The target is an acyl carrier protein from Pseudomonadota, and the binder is an antibody Fv with a heavy chain (HC) and a light chain (LC).

Target sequence: MDSVDFLARIADALDYDGKLVKGQNLEEIDVWDSLGILSIVELLEEMGVEVDINTINNLKTTDDLIAVAGNVIHE

Starting design, each chain numbered sequentially from its first residue: VH: EVQLQQSGAELVKPGASVKLSCKASGYTSTILIIHWVKQRPGRGLEWIGRIFLDVGFTKYNEKFKSKATLTVDKPSSTAYMQLSSLTSEDSAVYYCARRVLGPSSGLDYWGQGTTLTVSS VL: QAVVTQESALTTSPGETVTLTCRSSTGAVTDGYFVNWVQEKPDHLFTGLIGGTSNRMPGVPARFSGSLIGNKAALTITGAQTEDEAIYFCALSYNARWVFGGGTKLTVL

Predicted structure:
Amino acid sequence: MDSVDFLARIADALDYDGKLVKGQNLEEIDVWDSLGILSIVELLEEMGVEVDINTINNLKTTDDLIAVAGNVIHE
Amino acid sequence: EVQLQQSGAELVKPGASVKLSCKASGYTSTILIIHWVKQRPGRGLEWIGRIFLDVGFTKYNEKFKSKATLTVDKPSSTAYMQLSSLTSEDSAVYYCARRVLGPSSGLDYWGQGTTLTVSS
Amino acid sequence: QAVVTQESALTTSPGETVTLTCRSSTGAVTDGYFVNWVQEKPDHLFTGLIGGTSNRMPGVPARFSGSLIGNKAALTITGAQTEDEAIYFCALSYNARWVFGGGTKLTVL
Repeated sequence: MDSVDFLARIADALDYDGKLVKGQNLEEIDVWDSLGILSIVELLEEMGVEVDINTINNLKTTDDLIAVAGNVIHE
Repeated sequence: EVQLQQSGAELVKPGASVKLSCKASGYTSTILIIHWVKQRPGRGLEWIGRIFLDVGFTKYNEKFKSKATLTVDKPSSTAYMQLSSLTSEDSAVYYCARRVLGPSSGLDYWGQGTTLTVSS
Repeated sequence: QAVVTQESALTTSPGETVTLTCRSSTGAVTDGYFVNWVQEKPDHLFTGLIGGTSNRMPGVPARFSGSLIGNKAALTITGAQTEDEAIYFCALSYNARWVFGGGTKLTVL
């Protein structure tokens, strides 16, 4: 999947009503909370990306999320 | 050794509710996610939903949102599924299964199943 | 919601290689779906075999392998054994939502 599709999946997992774009600040997204972070961990593990909650909790931007997804992203 | 122990068979009347249980044991760590699955003869398997055992965070198949309610009791490591307004369509075997996290993410350990019979 | 289609039944013999397939109604399985394979033996005995499309779960015999073939998911049993007679379900997961196939009954004669 490309980064646009990946961010659309992130938005769906968070139940976010808007569109997520590159370079966006995660702290400004109201659904980026403790349950939202669990949804993101669940999604990344489904994709085969092993992560821990502390790593996800400390991310700052959507670019950081794309970087964590690593080889799942094909531009 | 990981085990999921489900509650015993139920025979109930239409219109009633039932609460099925799934007790997890043998875990040494971490985030536990319990999935619930319905099996009817000739109909394969249907995913009902999943719940995080620690926090009770749920996700449901839309087909089952008005039928099933998933809850947890954290101290006993037990997940519950309540099925409401029972009809003959709800007669099935119901399974709980653990989702393993990581590269082989999937449903590795399954409970023994609980048979529910809805009979007038 | 996707419909997941599997062969209803297959027959094989001990020592032979058999491949079970799993297909989505909404497109190629590679379109962001993750594939899981589960075995049901008599008396409702369910065991996970494959998660993450191709990763064998711990304790699963090496003769079981998962792959993608021609926009379908595949479970291959290399050197089938009589104890492999079972029903095999695939499940596709997408954003933590799961859809199971109807199951394939494998007979080993």

Nobody has measured binding here: both the structures and the effects described below were computed by a structure prediction model.

## Round 1: LC Ser93

The first mutation put alanine in place of LC Ser93. In the starting design, this CDR-L3 serine hydrogen-bonded to target Glu46 and rested against it.

The change was predicted to strengthen binding, so LC Ala93 was carried forward. The alanine only grazed Glu46, but HC Arg99 now formed a salt bridge with that glutamate, having paired with target Glu42 before. A small, nonpolar side chain may simply have left Glu46 free for the arginine.

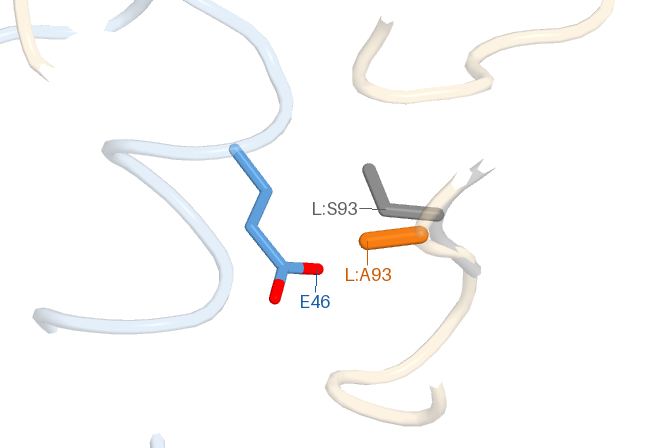
Close-up of alanine in place of LC Ser93, with the old side chain in gray, the new one in orange and target residue Glu46 in blue. These views use one predicted model apiece and draw its polar contacts as dashes; only those that persist from model to model count as bonds in the text.

## Round 2: HC Arg99

Next came alanine in place of HC Arg99, the CDR-H3 residue that held the salt bridge with target Glu46 in the best design so far.

Affinity was expected to fall sharply, and the mutation was dropped. The model did not settle on a placement for the new side chain, so there are no new contacts to read. The likeliest reason is the loss of a positive charge facing an acidic stretch of the target.

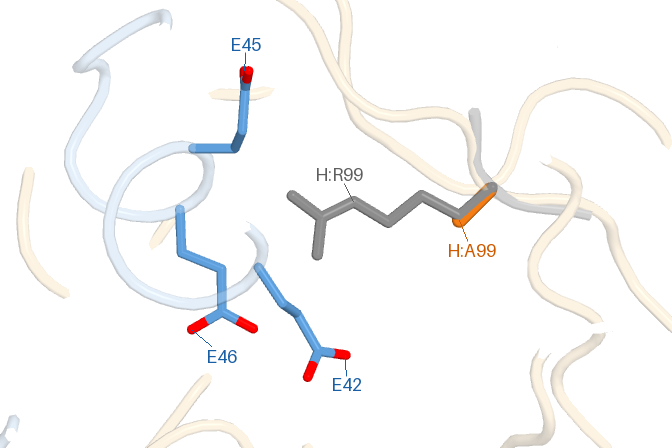
Close-up of alanine in place of HC Arg99, laid onto the earlier design's pose, with target residues Glu42, Glu45 and Glu46.

## Round 3: HC Leu101, LC Phe34 and LC Tyr94

Three mutations were made together: glutamine in place of HC Leu101, asparagine in place of LC Phe34 and leucine in place of LC Tyr94. The old leucine lay against target Glu42 and Glu45, the phenylalanine against Glu46, and the tyrosine against Arg9.

The trio was predicted to weaken binding severely, and the best design so far stayed unchanged. HC Gln101 hydrogen-bonded to Glu45, while LC Asn34 and LC Leu94 kept their predecessors' neighbors. Elsewhere, HC Arg99 lost its salt bridge with Glu46, which may account for part of the drop. The three mutations cannot be told apart.

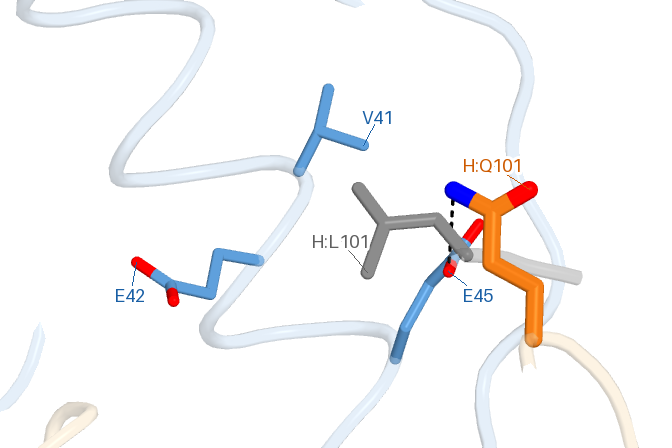
Close-up of glutamine in place of HC Leu101, with target residues Val41, Glu42 and Glu45.

## Round 4: HC Phe57, HC Arg99 and HC Pro103

This round combined methionine in place of HC Phe57, glycine in place of HC Arg99 and lysine in place of HC Pro103. Phe57 had covered target Leu35, Arg99 had its salt bridge with Glu46, and Pro103 sat against Glu50.

A large loss of affinity was expected, and none of the three was kept. The binder shifted on the target. Met57 made only passing contact with Leu35, Leu38 and Ser39, Gly99 held nothing steadily, and Lys103 gained a hydrogen bond from its backbone to Glu45. Losing the charge at position 99 probably hurt, as in round 2, but the shares of the other two remain unknown.

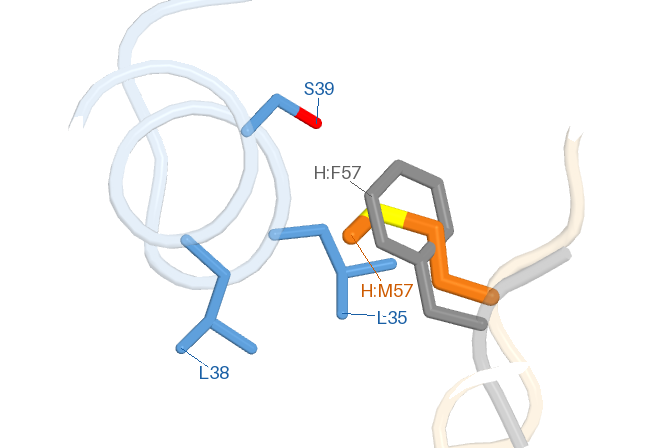
Close-up of methionine in place of HC Phe57, with target residues Leu35, Leu38 and Ser39.

## Round 5: HC Phe57 and LC Gly32

Here histidine took the place of HC Phe57, and serine the place of LC Gly32. The phenylalanine again lay on target Leu35, while the glycine was only just within reach of Arg9.

Together they were predicted to strengthen binding, and both joined the best design so far. His57 hydrogen-bonded to target Asp15 and Ser39, whereas LC Ser32 merely brushed Glu46 and Met47. Nearby, HC Lys59 formed a salt bridge with Asp15 and a hydrogen bond to the backbone of Asp12. Polar and positive side chains seem to suit this acidic edge, although the pair was never separated.

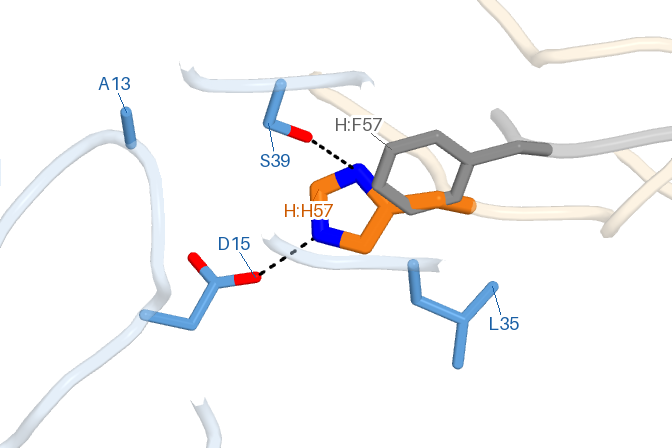
Close-up of histidine in place of HC Phe57, with target residues Ala13, Asp15, Leu35 and Ser39.

## Round 6: HC Ile31, HC Arg99 and LC Asp31

The mutations were leucine in place of HC Ile31, glycine in place of HC Arg99 and lysine in place of LC Asp31. Ile31 rested on target Leu38 and Ile53, and Arg99 had salt bridges with both Glu45 and Glu46. LC Asp31 lay at the margin, near Glu46, Met47 and Gly48.

Binding was predicted to weaken drastically, so all three were set aside. No reliable placement emerged for any of the new residues. The missing arginine charge is again a reasonable suspect, but this combination does not isolate it.

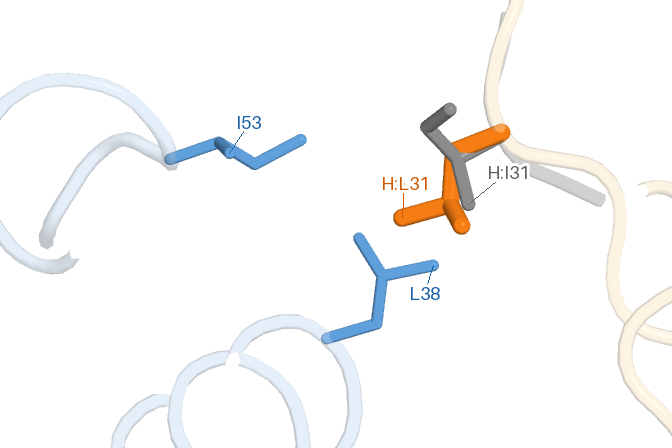
Close-up of leucine in place of HC Ile31, laid onto the earlier design's pose, with target residues Leu38 and Ile53.

## Round 7: HC Arg99 and HC Gly102

Glycine in place of HC Arg99 was now paired with tryptophan in place of HC Gly102. The arginine bridged target Glu45 and Glu46, and Gly102 used its backbone to hydrogen-bond to Glu45.

The expected effect was a steep reduction in affinity, and neither mutation was retained. The model offered no dependable position for either residue. Loss of charge at 99 and the bulk of tryptophan at 102 could both have contributed.

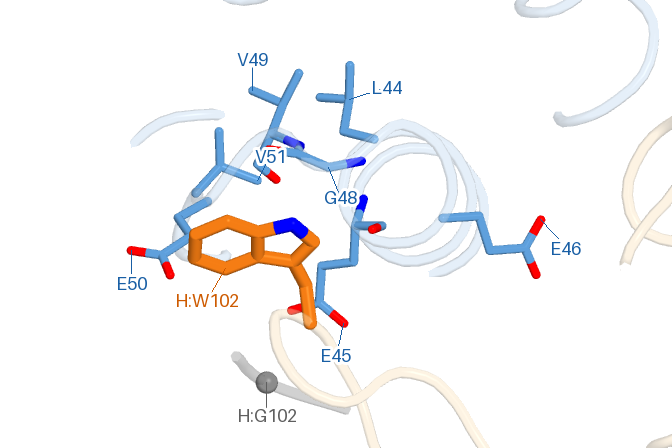
Close-up of tryptophan in place of HC Gly102, laid onto the earlier design's pose, with target residues Leu44, Glu45, Glu46, Gly48, Val49, Glu50 and Val51.

## Round 8: HC Arg50, HC Val55 and LC Tyr33

Glycine replaced HC Arg50, histidine replaced HC Val55 and glycine replaced LC Tyr33. Arg50 formed a salt bridge with target Glu42, Val55 covered Leu35 and Leu38, and LC Tyr33 only skimmed Glu46.

This set, too, was predicted to weaken binding greatly, and the best design so far stood. Again the new residues had no trustworthy placement. Removing Arg50's charge opposite Glu42 is a plausible cost, as is putting a polar ring where valine met two leucines.

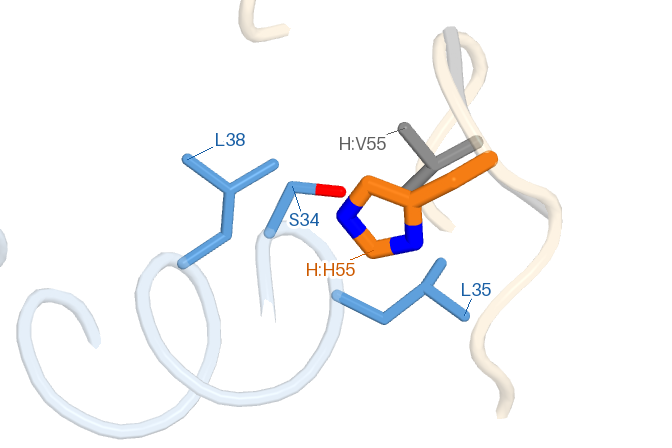
Close-up of histidine in place of HC Val55, laid onto the earlier design's pose, with target residues Ser34, Leu35 and Leu38.

## Round 9: HC Ile31, HC Pro103 and LC Ala96

This round joined leucine in place of HC Ile31, serine in place of HC Pro103 and leucine in place of LC Ala96. Ile31 still touched target Leu38 and Ile53, and Pro103 touched Glu50. LC Ala96 contributed a backbone hydrogen bond to Glu46.

The combination was expected to enhance affinity, and all three mutations were carried forward. LC Leu96 kept the backbone bond and spread over Ala13, Ser39, Glu42 and Leu43. By contrast, HC Leu31 and HC Ser103 made only fleeting contacts. The larger greasy side chain at LC 96 is the likeliest source of the gain, though the round did not test it alone.

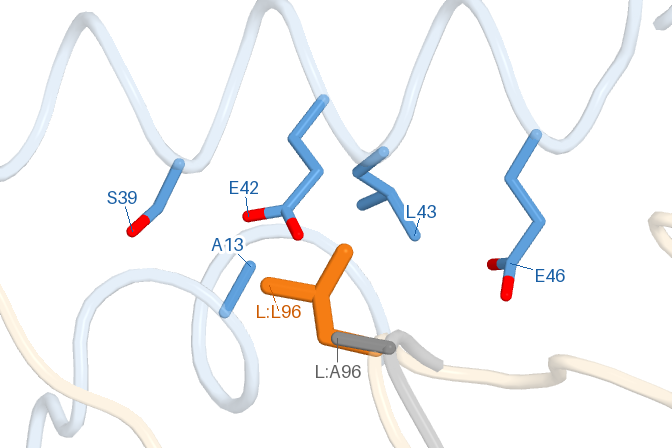
Close-up of leucine in place of LC Ala96, with target residues Ala13, Ser39, Glu42, Leu43 and Glu46.

## Round 10: HC Arg99 again

Histidine was tried alone in place of HC Arg99, which in this version of the design had only light contact with target Glu42, Glu45 and Glu46.

Predicted binding was essentially unchanged, so the arginine stayed. His99 hydrogen-bonded to Glu45, while HC Leu101 lost its contact with the same residue. Histidine is polar and can carry positive charge, which may be why it was tolerated.

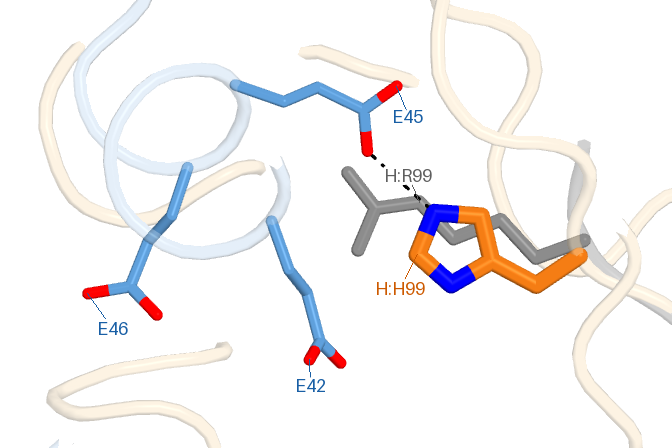
Close-up of histidine in place of HC Arg99, with target residues Glu42, Glu45 and Glu46.

## Round 11: HC Thr30, LC Tyr94 and LC Leu96

Asparagine went in place of HC Thr30, phenylalanine in place of LC Tyr94 and valine in place of LC Leu96. Thr30 hardly reached target Leu38, Tyr94 lay on Arg9, and Leu96 had its broad contact with Ala13, Ser39, Glu42 and Leu43.

The trio was predicted to weaken binding and was not kept. Val96 still met Glu42 and Leu43 but no longer Ala13 or Ser39, while Asn30 and Phe94 held no steady contact. The shorter side chain at LC 96 probably covered too little, but LC 94 may share the blame.

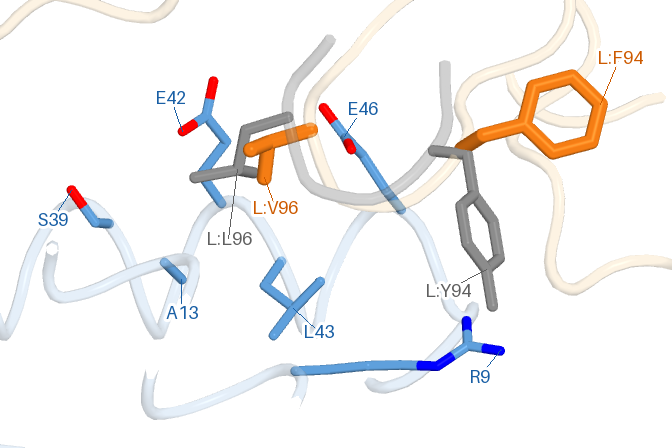
Close-up of valine in place of LC Leu96 and phenylalanine in place of LC Tyr94, with target residues Arg9, Ala13, Ser39, Glu42, Leu43 and Glu46.

## Round 12: HC Thr30, HC Lys59 and LC Ala93

Methionine was placed at HC Thr30, tyrosine at HC Lys59 and aspartate at LC Ala93. Thr30 was peripheral, Lys59 held its salt bridge with target Asp15 and its bond to the backbone of Asp12, and Ala93 sat lightly by Glu46.

A heavy loss of affinity was expected, and the best design so far was left as it was. Tyr59 moved to Ala13, touching it and hydrogen-bonding to its backbone, and Met30 found no stable partner. Charge offers the simplest explanation: the salt bridge to Asp15 was gone, and LC Asp93 brought a negative charge close to Glu46. Which mattered more is unresolved.

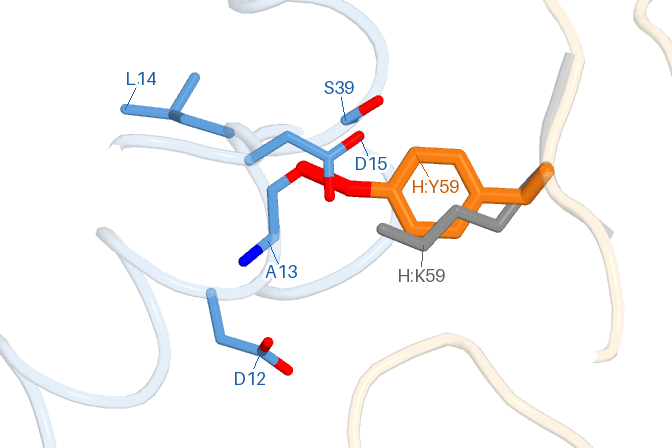
Close-up of tyrosine in place of HC Lys59, with target residues Asp12, Ala13, Leu14, Asp15 and Ser39.

## Round 13: LC Leu96 alone

A single mutation put proline in place of LC Leu96, the residue lying across target Ala13, Ser39, Glu42 and Leu43 with a backbone hydrogen bond to Glu46.

On its own, it was predicted to weaken binding, so the leucine remained. Pro96 came near only Asp12, and the backbone bond disappeared. HC Arg99 regained its salt bridge with Glu46, but that evidently did not compensate for the lost nonpolar cover.

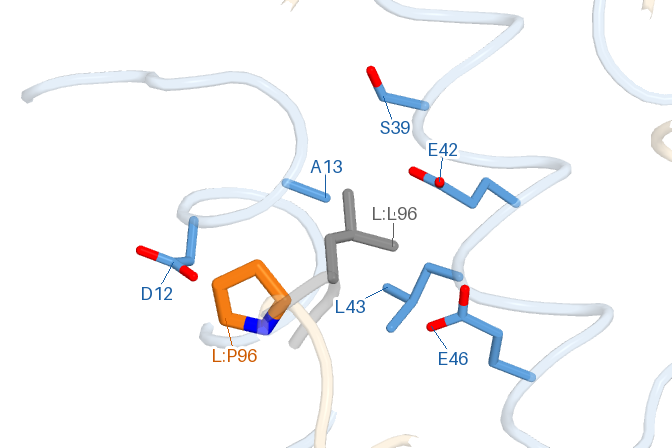
Close-up of proline in place of LC Leu96, with target residues Asp12, Ala13, Ser39, Glu42, Leu43 and Glu46.

## Round 14: LC Ser32

Asparagine was tested in place of LC Ser32, which made slight contact with target Arg9 and Glu46.

No real change in affinity was expected, and the serine was kept. Asn32 had the same faint contacts, as might be expected when one small polar residue replaces another at the rim.

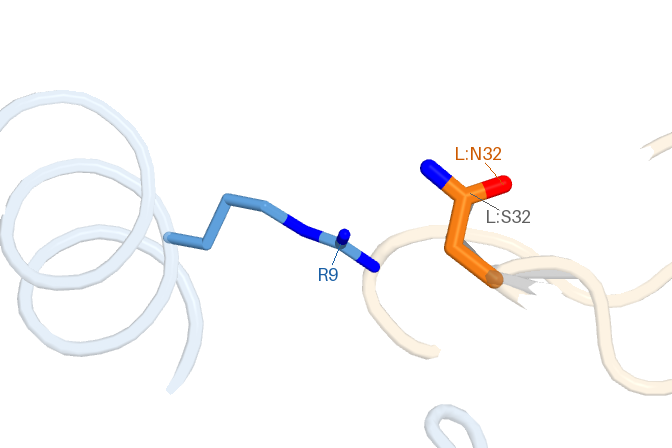
Close-up of asparagine in place of LC Ser32, with target residue Arg9.

## Round 15: LC Asp31, LC Ala93 and LC Tyr94

The light chain took three mutations: leucine in place of Asp31, phenylalanine in place of Ala93 and serine in place of Tyr94. Asp31 and Ala93 had only minor contacts around target Glu46, whereas Tyr94 lay on Arg9.

Binding was predicted to weaken, and the set was discarded. Phe93 pressed against Glu42 and Glu46, but LC Phe34 lost its contact with Glu46, and LC Asn95 its hydrogen bond to Arg9. Ser94 barely met Arg9. Bulk at 93 and the missing aromatic ring at 94 are both possible causes.

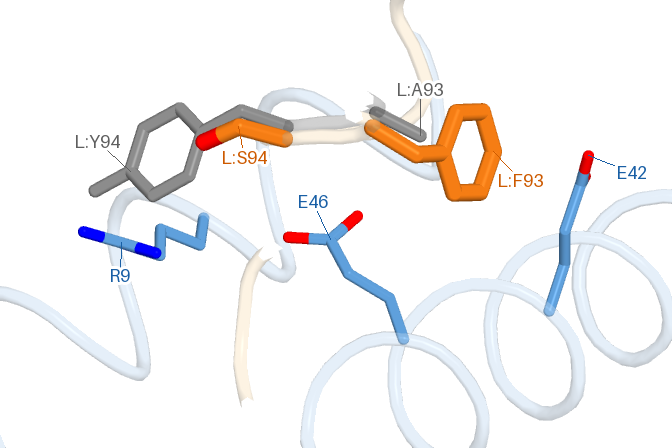
Close-up of phenylalanine in place of LC Ala93 and serine in place of LC Tyr94, with target residues Arg9, Glu42 and Glu46.

## Round 16: HC Ser103, LC Ser32 and LC Tyr33

Threonine replaced HC Ser103, leucine replaced LC Ser32 and tryptophan replaced LC Tyr33. All three old residues sat at the fringe, Ser103 near target Glu45, Ser32 near Arg9 and Glu46, and Tyr33 near Glu46.

Predicted affinity stayed about level, and the mutations were not adopted. Thr103 gained a backbone hydrogen bond to Glu45 and LC Leu32 reached Met1, but HC Lys59 lost its bond to the backbone of Asp12. These gains and losses may have roughly cancelled.

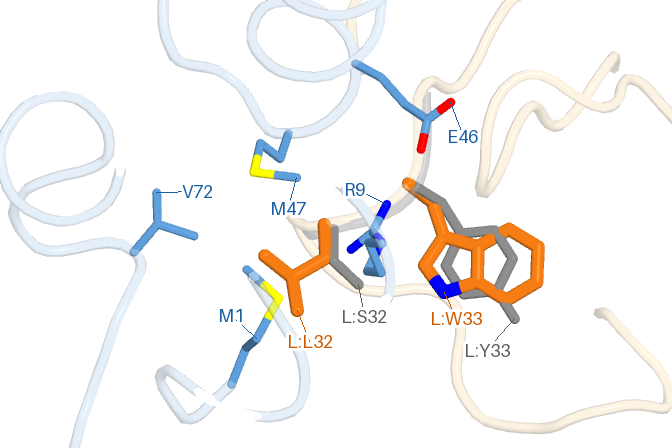
Close-up of leucine in place of LC Ser32 and tryptophan in place of LC Tyr33, with target residues Met1, Arg9, Glu46, Met47 and Val72.

## The final design

The best design overall was the one reached in round 9. It carries HC Leu31, HC His57, HC Ser103, LC Ser32, LC Ala93 and LC Leu96, and it is predicted to bind far more strongly than the starting design.

Final design: VH: EVQLQQSGAELVKPGASVKLSCKASGYTSTLLIIHWVKQRPGRGLEWIGRIFLDVGHTKYNEKFKSKATLTVDKPSSTAYMQLSSLTSEDSAVYYCARRVLGSSSGLDYWGQGTTLTVSS VL: QAVVTQESALTTSPGETVTLTCRSSTGAVTDSYFVNWVQEKPDHLFTGLIGGTSNRMPGVPARFSGSLIGNKAALTITGAQTEDEAIYFCALAYNLRWVFGGGTKLTVL

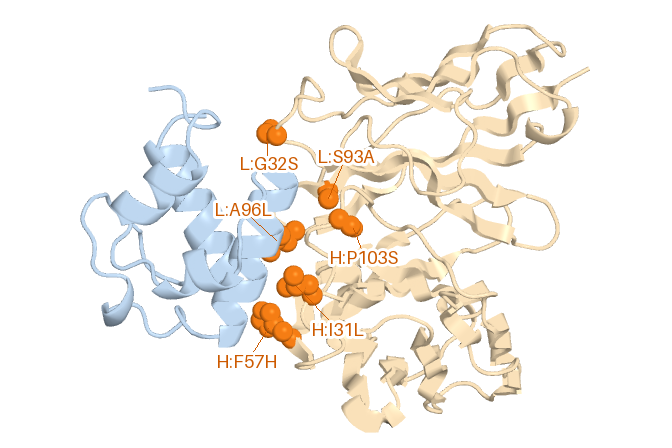
The whole final complex, with the target in pale blue, the binder in pale orange and the side chains that differ from the start as orange spheres.

## What this target wants from a binder

The predictions favor a binder that answers the target's acidic surface with positive or polar side chains and covers its small nonpolar patch. At HC 99, arginine or histidine serves; alanine alone was costly, and glycine appeared only in failing combinations. HC Arg50 opposite Glu42 and HC Lys59 opposite Asp15 look worth keeping, though their replacements were never tested alone. Histidine at HC 57 looks favorable with the same caution.

LC 96 wants leucine, which reaches Ala13 and Leu43. Proline was worse by itself, and valine was worse in company. LC 93 wants something small and uncharged: alanine beat serine directly, while aspartate and phenylalanine appeared only in weaker sets. An aromatic tyrosine at LC 94, resting on Arg9, is the safer choice, since every set that replaced it was predicted to do worse.

LC 32 is forgiving. What the predictions advise against is stripping positive charge from the heavy chain's contact surface, adding negative charge near Glu46, or trimming the side chain at LC 96.